The target is nitrogen regulatory protein P-II from Bacillota, a member of a family of nitrogen-sensing signal proteins. The site is largely helical, bordered by loops and strands, and mixes charged with nonpolar side chains.

Target sequence: MNALFLILNETEALNSILEDFVEVGVHGATIIDSQGMGAALTMGDVPIFGGLMRVMHDNNRPYNKVIFTVIKDDRVLDAAVEVVNRHLGDMSKPGVGLMFSVPVNNVWGWTAPVNDD

Starting antibody Fv: VH: EVQLVESGGDLVKPGGSLKLSCAASGFTISEDVMSWVRQTPDKRLEWVATIYAQTGSIYYPDTVKGRFTISRDNAKNTLYLQMSSLKSEDTAMYYCTRAEKISKYLPDAMDYWGQGTSVTVSS VL: NIMMTQSPSSLAVSAGEKVTMNCKSSQSLLNSYNQKNYLAWYQQKPGQSPKLLIYWASNRYSGVPDRFTGSGSGTDFTLTISSVQTEDLAVYYCHQDYKLDSQTFGGGTKLEIK

In silico complex, binder last:
């Protein structure tokens, strides 16, 4: 089984990607607000409260999202990668994002649930 | 139109090797799930190998694992099956198959099959 | 491995008759994470390659006549031809790909037209 990681700079695509993930059988994912090294270096200091508001104001989109999910079935993994590619296009272009998978040997605690809504 | 043309089938001795090719046209093989399926002389269908579109993940049944290798050349739009340590039970018609995403993203059943190439393994 | 058993092995009917053939799997083919049955039906006419009829147990592939109906879920599946035509002479195979490393076909049902 694998963990799929998506570093998403085009955050307006987030909801559409998550909806299609559910369609292909990715029923859970973790979303983390994040910042790339390039954005952090160009901002200089990151003050506590007031500086955070100024950073968001001065850089139209200084933050990105990291989405990750553990996928047991490689058929679902293949489809999830296609979901991302169809929404984001050529990911090698600057500013789009990055996606990679990592082998997962063991999972303890949480497992991918069946959607029983 | 969509075409899958298999070639490279031959008569070989047990323990021999053979490489099958499947030339695809009318679609891009890297965008679809590609498989090899064989039909034995008694008309039974047996799955042989699958390669996934986006991840390139590869699957084999235990009967051929370690002896057969599926691969593709995206520049030539061609699928391959490298067979080694051939046995008499590998005698079959070998089909190249495609599973298009009939749903938006999920690969479905094999919707297109080539005409097949014949492999005979006998002494 | 998931065993696929088809019945009957052969049958003969007159044109216009209804035909029902069965496929039984040794394990459920219903995938709990996407709610699909990973069961397909293929038609192989004499001298031809197999052709897809039904995917996900009940969905007709594009261009398949509506006289072909797939039904069932879990372990028991049925292909029905509501009014057999002479061009329906073929062997019909069911197929499962629930497990990625153990895809299997049924032994086939040969349909003949009297």
């Amino acid at each position: 089984m694998n963990a799929l990681f998506l570093i998403l700079n085009e955050t307006e695509a987030l909801n559409s990607i998550l909806e299609d993930f559910v369609e292909v059988g990715v029923h859970g994912a973790t979303i983390i607000d994040s910042q790339g090294m390039g954005a952090a270096l160009t901002m200089g200091d990151v003050p506590i409260f007031g500086g955070l508001m100024r950073v968001m104001h001065d850089n139209n989109r200084p933050y990105n999202k990291v989405i990750f999910t553990v996928i047991k079935d490689d058929r679902v993994l293949d489809a999830a990668v296609e979901v991302v590619n169809r929404h984001l296009g050529d990911m090698s272009k600057p500013g789009v994002g990055l996606m990679f998978s990592v082998p997962v040997n063991n999972v303890w605690g949480w497992t991918a649930p069946v959607n029983d809504d | 139109e969509v075409q899958l043309v298999e070639s490279g089938g031959d008569l070989v001795k047990p323990g021999g090797s053979l490489k099958l090719s499947c030339a695809a046209s009318g679609f891009t093989i890297s965008e679809d799930v590609m498989s090899w399926v064989r039909q034995t002389p008694d008309k039974r269908l047996e799955w042989v190998a699958t390669i996934y579109a986006q991840t390139g993940s590869i699957y084999y049944p235990d009967t051929v694992k370690g002896r057969f290798t599926i691969s593709r050349d995206n520049a030539k739009n061609t699928l391959y099956l490298q067979m080694s340590s051939l046995k008499s039970e590998d005698t079959a018609m070998y089909y190249c198959t495609r599973a298009e995403k009939i749903s938006k993203y999920l690969p479905d059943a094999m919707d297109y099959w080539g005409q097949g190439t014949s492999v005979t393994v006998s002494s | 491995n998931i065993m696929m058993t088809q019945s009957p092995s052969s049958l003969a009917v007159s044109a216009g008759e209804k035909v029902t053939m069965n496929c039984k799997s040794s394990q459920s083919l219903l995938n709990s994470y996407n709610q699909k049955n990973y069961l397909a039906w293929y038609q192989q006419k004499p001298g031809q390659s197999p052709k897809l009829l039904i995917y996900w147990a009940s969905n007709r592939y594009s261009g398949v006549p509506d006289r072909f109906t797939g039904s069932g879920s879990g372990t028991d599946f049925t292909l029905t031809i509501s009014s057999v035509q002479t061009e329906d002479l073929a062997v019909y195979y069911c197929h499962q790909d629930y497990k990625l490393d153990s895809q299997t076909f049924g032994g086939g049902t040969k349909l003949e037209i009297k």

Numbering runs sequentially along each chain. Antibody residues are labelled heavy or light; all others are the target's. Every structure and binding change here is computed, and none has been checked by experiment. Each variant is compared with the reference, the best design so far.

## Variant 1: heavy 52 and 105

What do heavy Y52N and Y105N do?

Prediction: The variant ranks far lower, with no reliable binding geometry. In the reference, heavy Tyr52 (CDR-H2) rests against Arg75 and Asp78. Heavy Tyr105 (CDR-H3) hydrogen-bonds to Asp20 and covers Val24, Glu82, Val83 and Arg86. Asparagine is probably too small to substitute for these rings.

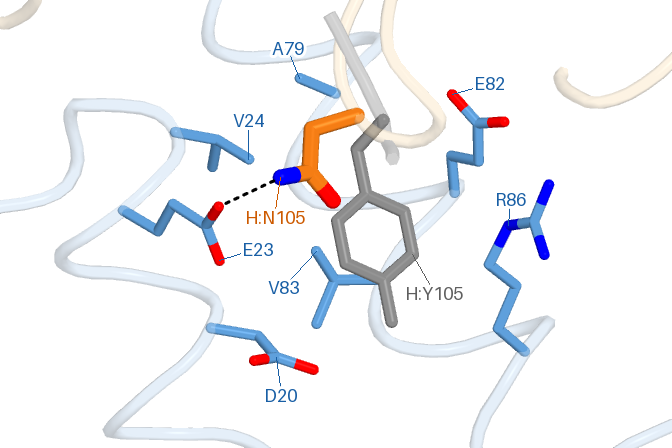
Heavy Y105N near Asp20, Val24 and Arg86, with the old side chain gray, the new orange and target residues blue. These views use one predicted model apiece and draw its polar contacts as dashes; some don't hold up in repeat predictions, and the text doesn't count them.

## Variant 2: heavy 59, light 38

How do heavy Y59H and light Y38L fare?

Prediction: They outperform in silico and become the reference. Histidine in CDR-H2 keeps tyrosine's hydrogen bond to Asp74, and heavy Ser57 gains one too. Leucine in CDR-L1 only grazes Arg75, where tyrosine packed. Better bonding around Asp74 may explain the gain.

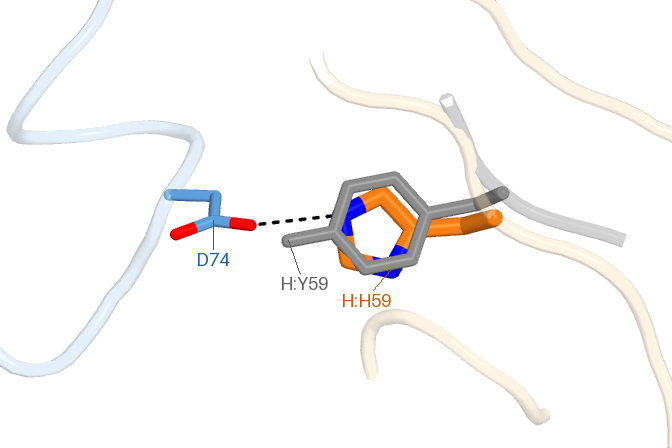
Heavy Y59H beside Asp74.

## Variant 3: light 31 and 98

What follows from light N31G and Y98R?

Prediction: The ranking is essentially unchanged, so the reference stays. Light 31 (CDR-L1) makes no lasting contact either way. Light 98 (CDR-L3) keeps its backbone hydrogen bond to Arg75 and trades packing on Asn115 for a salt bridge with Asp117, without evident benefit.

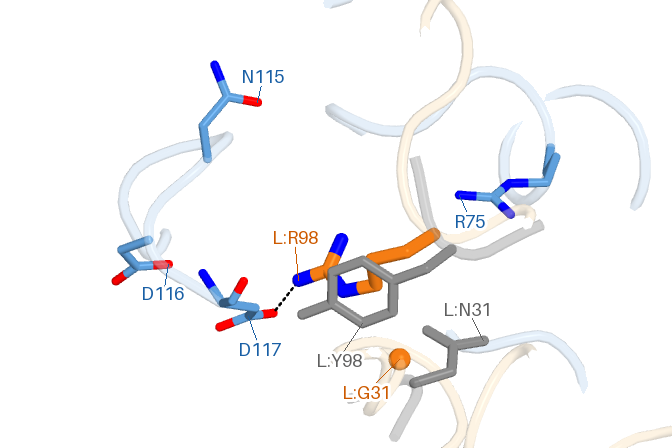
Light Y98R and N31G with Arg75, Asn115 and Asp117.

## Variant 4: heavy 52, light 31

What happens with heavy Y52K and light N31D?

Prediction: The calculation strongly disfavors them and finds no dependable pose. Light Asn31 had no stable contact to lose, which casts suspicion on lysine: it removes the heavy Tyr52 ring and may repel Arg75.

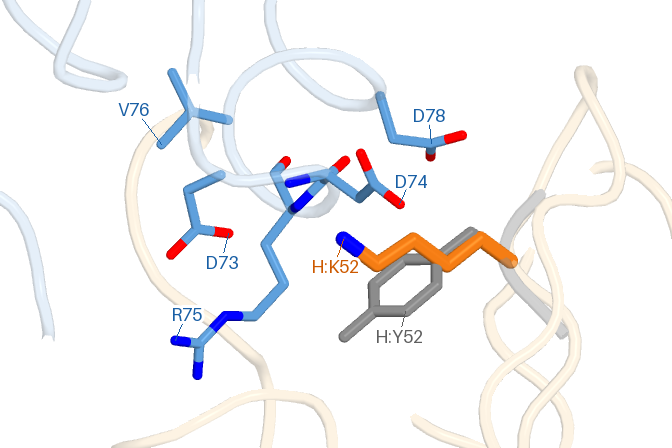
Heavy Y52K overlaid on the reference pose, near Arg75 and Asp78.

## Variant 5: both heavy loops, light 31

How do heavy Q54N, T55F and Y105R perform with light N31Q?

Prediction: They underperform badly in silico, leaving the pose uncertain. In the reference's CDR-H2, heavy Gln54 hydrogen-bonds to Asn85, and heavy Thr55 to Asp78. Asparagine shortens the reach, phenylalanine lacks a hydroxyl, and arginine displaces the heavy Tyr105 ring. Any could be responsible.

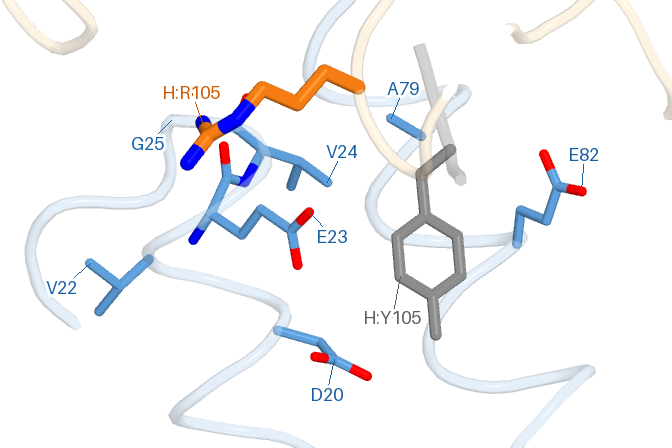
Heavy Y105R overlaid on the reference pose, near Asp20, Val24 and Glu82.

## Variant 6: heavy 54, light loops

What about heavy Q54R with light Y33F, D97S and Y98W?

Prediction: Binding is predicted to weaken greatly, and no trustworthy pose emerges. Serine cannot form the salt bridge from light Asp97 (CDR-L3) to Arg75. Heavy Gln54's bond to Asn85 and light Tyr33's packing on Gly25 and Val76 are also at stake, so the cause is unresolved.

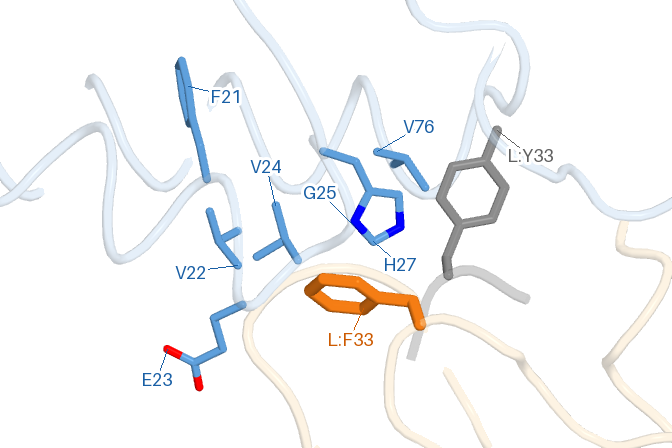
Light Y33F overlaid on the reference pose, near Gly25, His27 and Val76.

## Variant 7: heavy 52 and 105

Where do heavy Y52H and Y105E rank?

Prediction: Far lower, without a credible pose. Histidine offers Arg75 a smaller ring, while glutamate would bring negative charge toward Asp20 and Glu82. Both tyrosines look important, though neither is replaced alone.

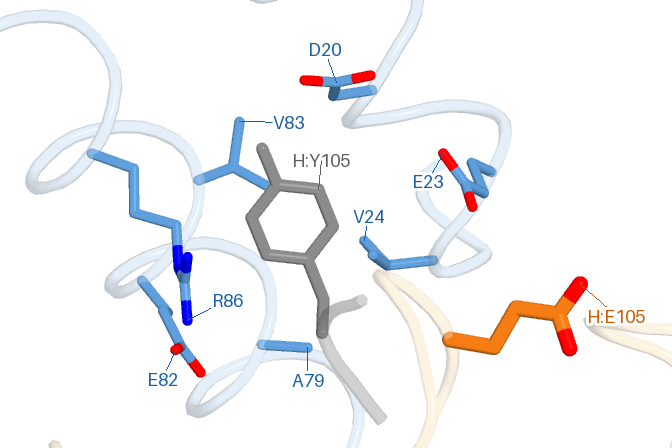
Heavy Y105E overlaid on the reference pose, near Asp20, Glu82 and Arg86.

## Variant 8: heavy 57, light 33

What comes of heavy S57R and light Y33D?

Prediction: The pair is favored by the calculation and carried forward. Where serine touched only Asp74, arginine in CDR-H2 forms a salt bridge with it, packs against Leu77 and hydrogen-bonds to Asn2 and Ser101. Light Asp33 (CDR-L1) makes a backbone bond to His27 but loses tyrosine's packing and approaches like-charged Asp73. Arginine is the likelier contributor.

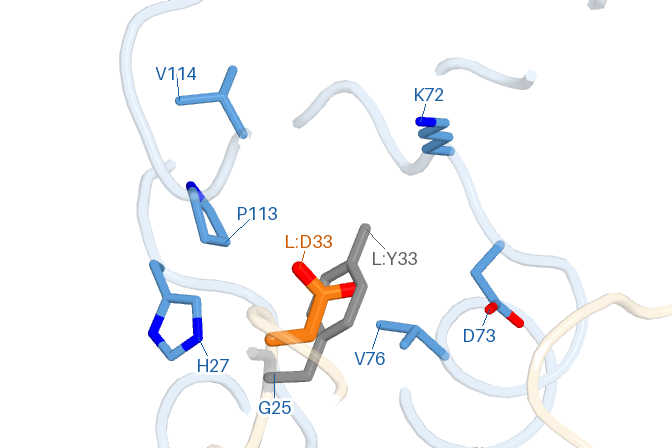
Light Y33D among Gly25, His27, Asp73 and Val76.

## Variant 9: light 31 and 35

Do light N31H and Q35L change the ranking?

Prediction: It stays about level, and neither is kept. Histidine adds a hydrogen bond to Asp73 and light Asp33 settles against Gly25, while light 35 (CDR-L1) still lacks a steady partner. Added contacts need not improve a design.

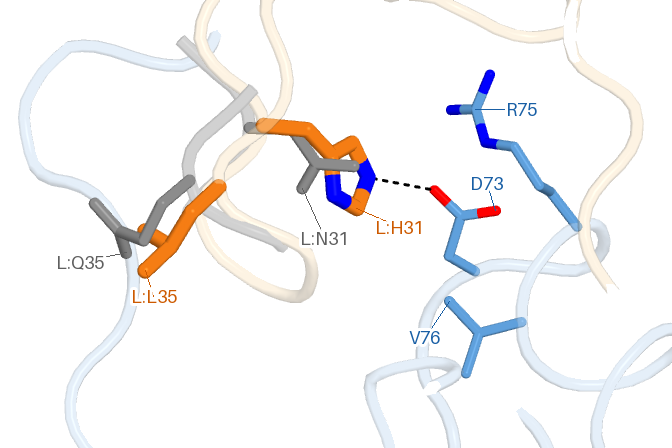
Light N31H and Q35L with Asp73, Arg75 and Val76.

## Variant 10: heavy 57, light 98

What is the effect of heavy R57S and light Y98V?

Prediction: They are predicted to weaken binding. Valine preserves the backbone bond to Arg75. Serine still hydrogen-bonds to Asp74 but gives up the salt bridge and the reach to Asn2, Leu77 and Ser101, the probable cost.

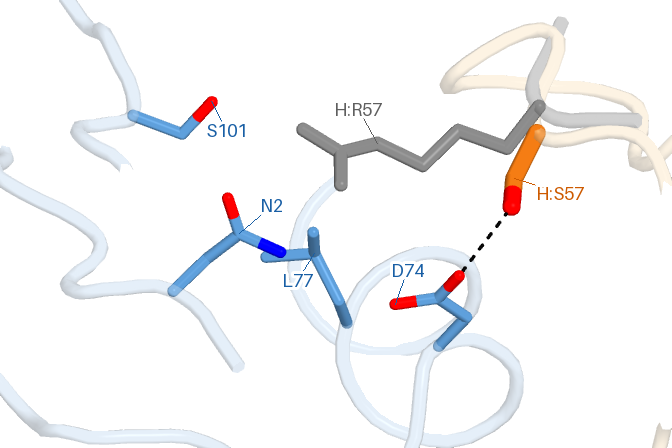
Heavy R57S with Asn2, Asp74, Leu77 and Ser101.

## Variant 11: heavy 57, light 30

How does the calculation treat heavy R57W and light L30I?

Prediction: It disfavors them heavily. Light 30 (CDR-L1) has no steady contact before or after. Tryptophan lies against Asn2, Asp74 and Leu77 without arginine's polar bonds, and heavy Ala53 loses its backbone bond to Asp78. Bulk apparently cannot replace charge here.

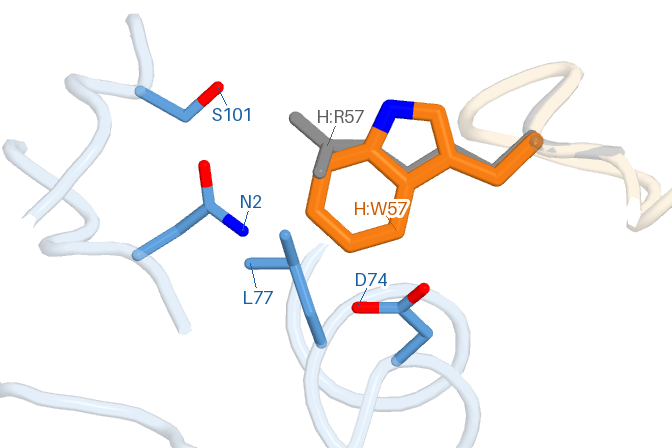
Heavy R57W with Asn2, Asp74, Leu77 and Ser101.

## Variant 12: heavy 57 and 100, CDR-L1

What results from heavy R57S and E100I with light D33Y and Q35K?

Prediction: The variant ranks lower. Light Tyr33 regains packing on Gly25, Val76 and Val114, while heavy 100 (CDR-H3) and light 35 remain unengaged. That packing seemingly cannot offset the lost salt bridges from heavy Arg57 to Asp74 and heavy Lys104 to Asp20.

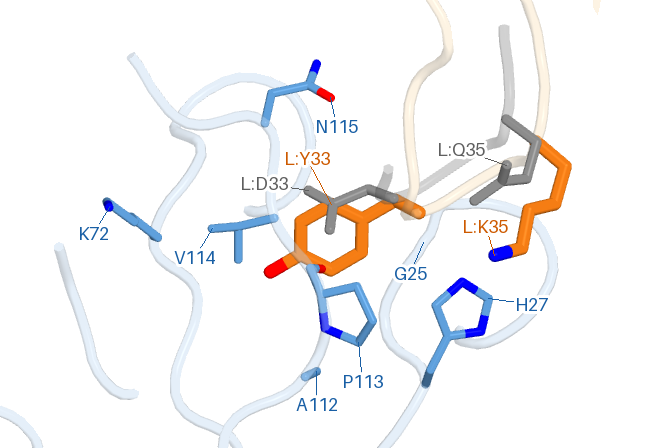
Light D33Y and Q35K with Gly25, His27, Pro113 and Val114.

## Variant 13: heavy loops, light 97

How do heavy R57G, K104A and L106I fare with light D97G?

Prediction: A large weakening of binding is predicted. Salt bridges to Asp74, Asp20 and Arg75 vanish with the charged side chains, plausibly the main harm. In CDR-H3, heavy Ala104 merely brushes Glu23 and Val24, and heavy 106 shifts from Val24 to Ala79.

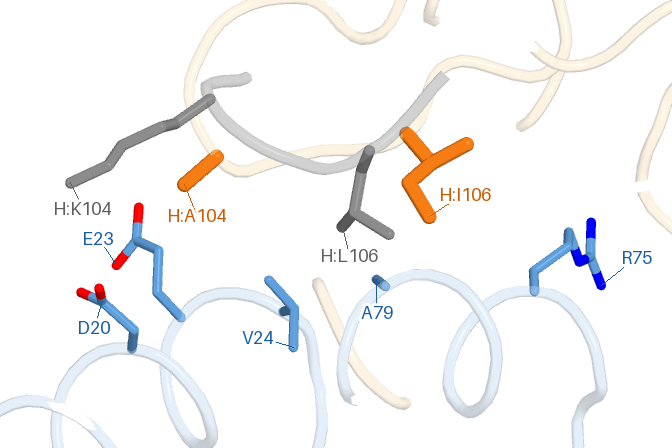
Heavy L106I and K104A with Asp20, Val24 and Ala79.

## Variant 14: heavy 57, light loops

What happens when heavy R57S joins light D33Y, L38Y and Y98V?

Prediction: The combination underperforms in silico. Light Tyr33 packs against Gly25, His27 and Pro113, and light Tyr38 against Arg75. However, the Asp74 salt bridge and heavy Ala53's bond to Asp78 disappear. Every variant removing heavy Arg57 ranks lower, which supports its importance.

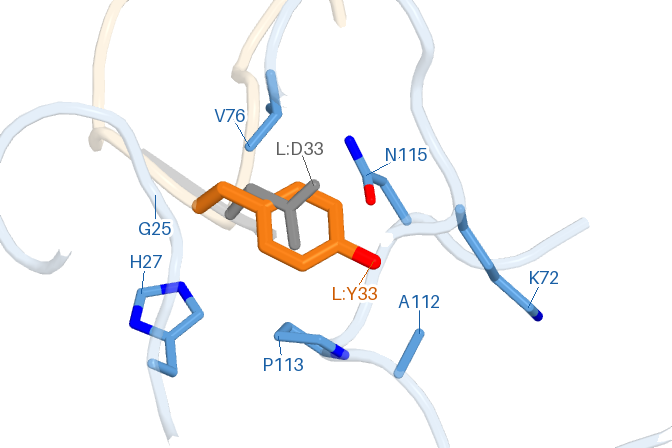
Light D33Y with Gly25, His27 and Pro113.

## Variant 15: heavy 32, light loops

What do heavy D32N and light N34L, L38M and Y98E do?

Prediction: They are predicted to strengthen binding and form the new reference. In CDR-L1, light Leu34 packs against Arg75 and Val76, where asparagine had no steady contact, and light Met38 meets Arg75 more fully than leucine. This nonpolar cover may drive the gain, despite heavy Lys104 losing Asp20. Light Glu98 retains the backbone bond, and heavy 32 (CDR-H1) stays unengaged.

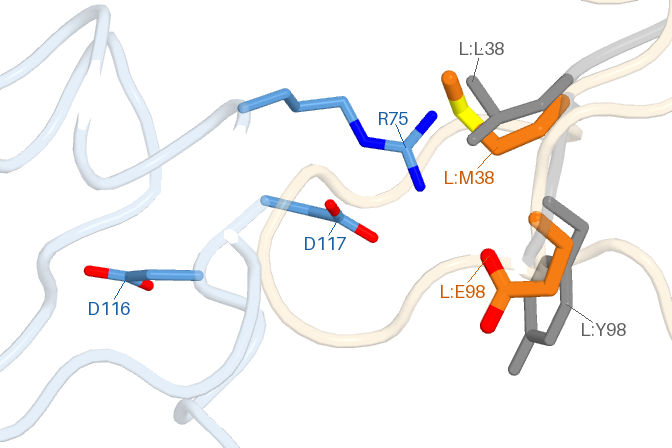
Light Y98E and L38M with Arg75, Asp116 and Asp117.

## Variant 16: light 31 and 35

How do light N31H and Q35L fare in this setting?

Prediction: They rank about the same and are not retained. Light Asn31 already hydrogen-bonds to Asp73, so histidine adds only packing. Leucine skims Pro113 through Asp116, while light Met38 loses contact with Arg75.

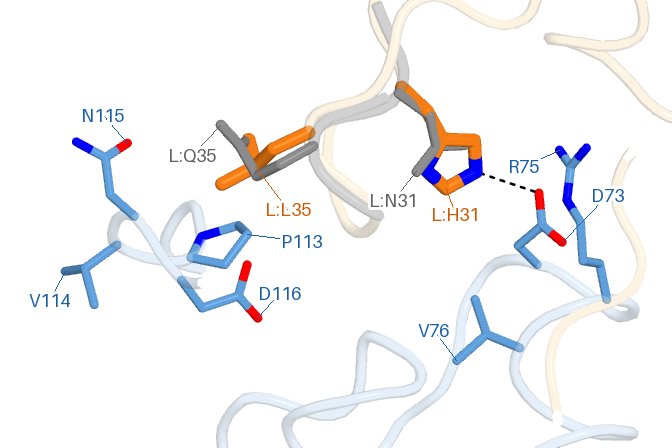
Light N31H and Q35L with Asp73, Arg75 and Pro113 through Asp116.

## What the target wants

The best design is variant 15, which ranks far above the start and has a confidently predicted interface. It carries heavy D32N, S57R and Y59H and light Y33D, N34L, Y38M and Y98E.

Final sequence: VH: EVQLVESGGDLVKPGGSLKLSCAASGFTISENVMSWVRQTPDKRLEWVATIYAQTGRIHYPDTVKGRFTISRDNAKNTLYLQMSSLKSEDTAMYYCTRAEKISKYLPDAMDYWGQGTSVTVSS VL: NIMMTQSPSSLAVSAGEKVTMNCKSSQSLLNSDLQKNMLAWYQQKPGQSPKLLIYWASNRYSGVPDRFTGSGSGTDFTLTISSVQTEDLAVYYCHQDEKLDSQTFGGGTKLEIK

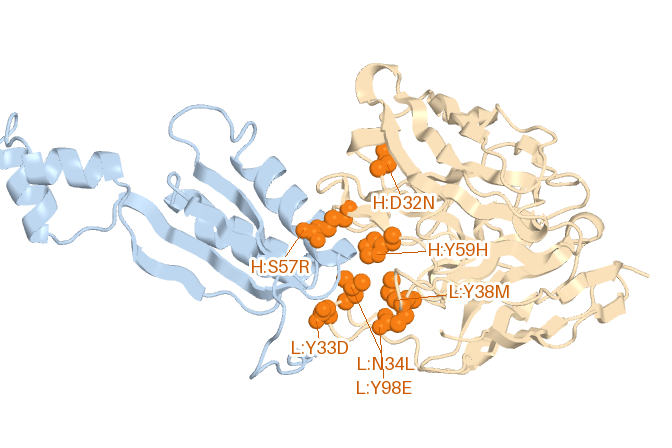
The final complex, target pale blue and antibody pale orange, with side chains differing from the start as orange spheres.

The predictions favor meeting Asp74 with a long, positive side chain at heavy 57 and a hydrogen-bonding partner at heavy 59. Around Arg75, they favor heavy Tyr52, acidic light Asp97, and nonpolar side chains at light 34 and 38. Heavy Gln54 and Thr55 supply polar bonds at Asp78, heavy Lys101 pairs with Glu82, and heavy Tyr105 spans Asp20, Val24 and Val83. Light 98 binds mainly through its backbone and appears tolerant, while replacements at light 31 and 35 bring no clear gain.

The calculations argue against losing the tyrosines at heavy 52 and 105, making heavy 57 neutral, or removing the charge at light 97. Because replacements always come in groups, each of these assignments remains an inference.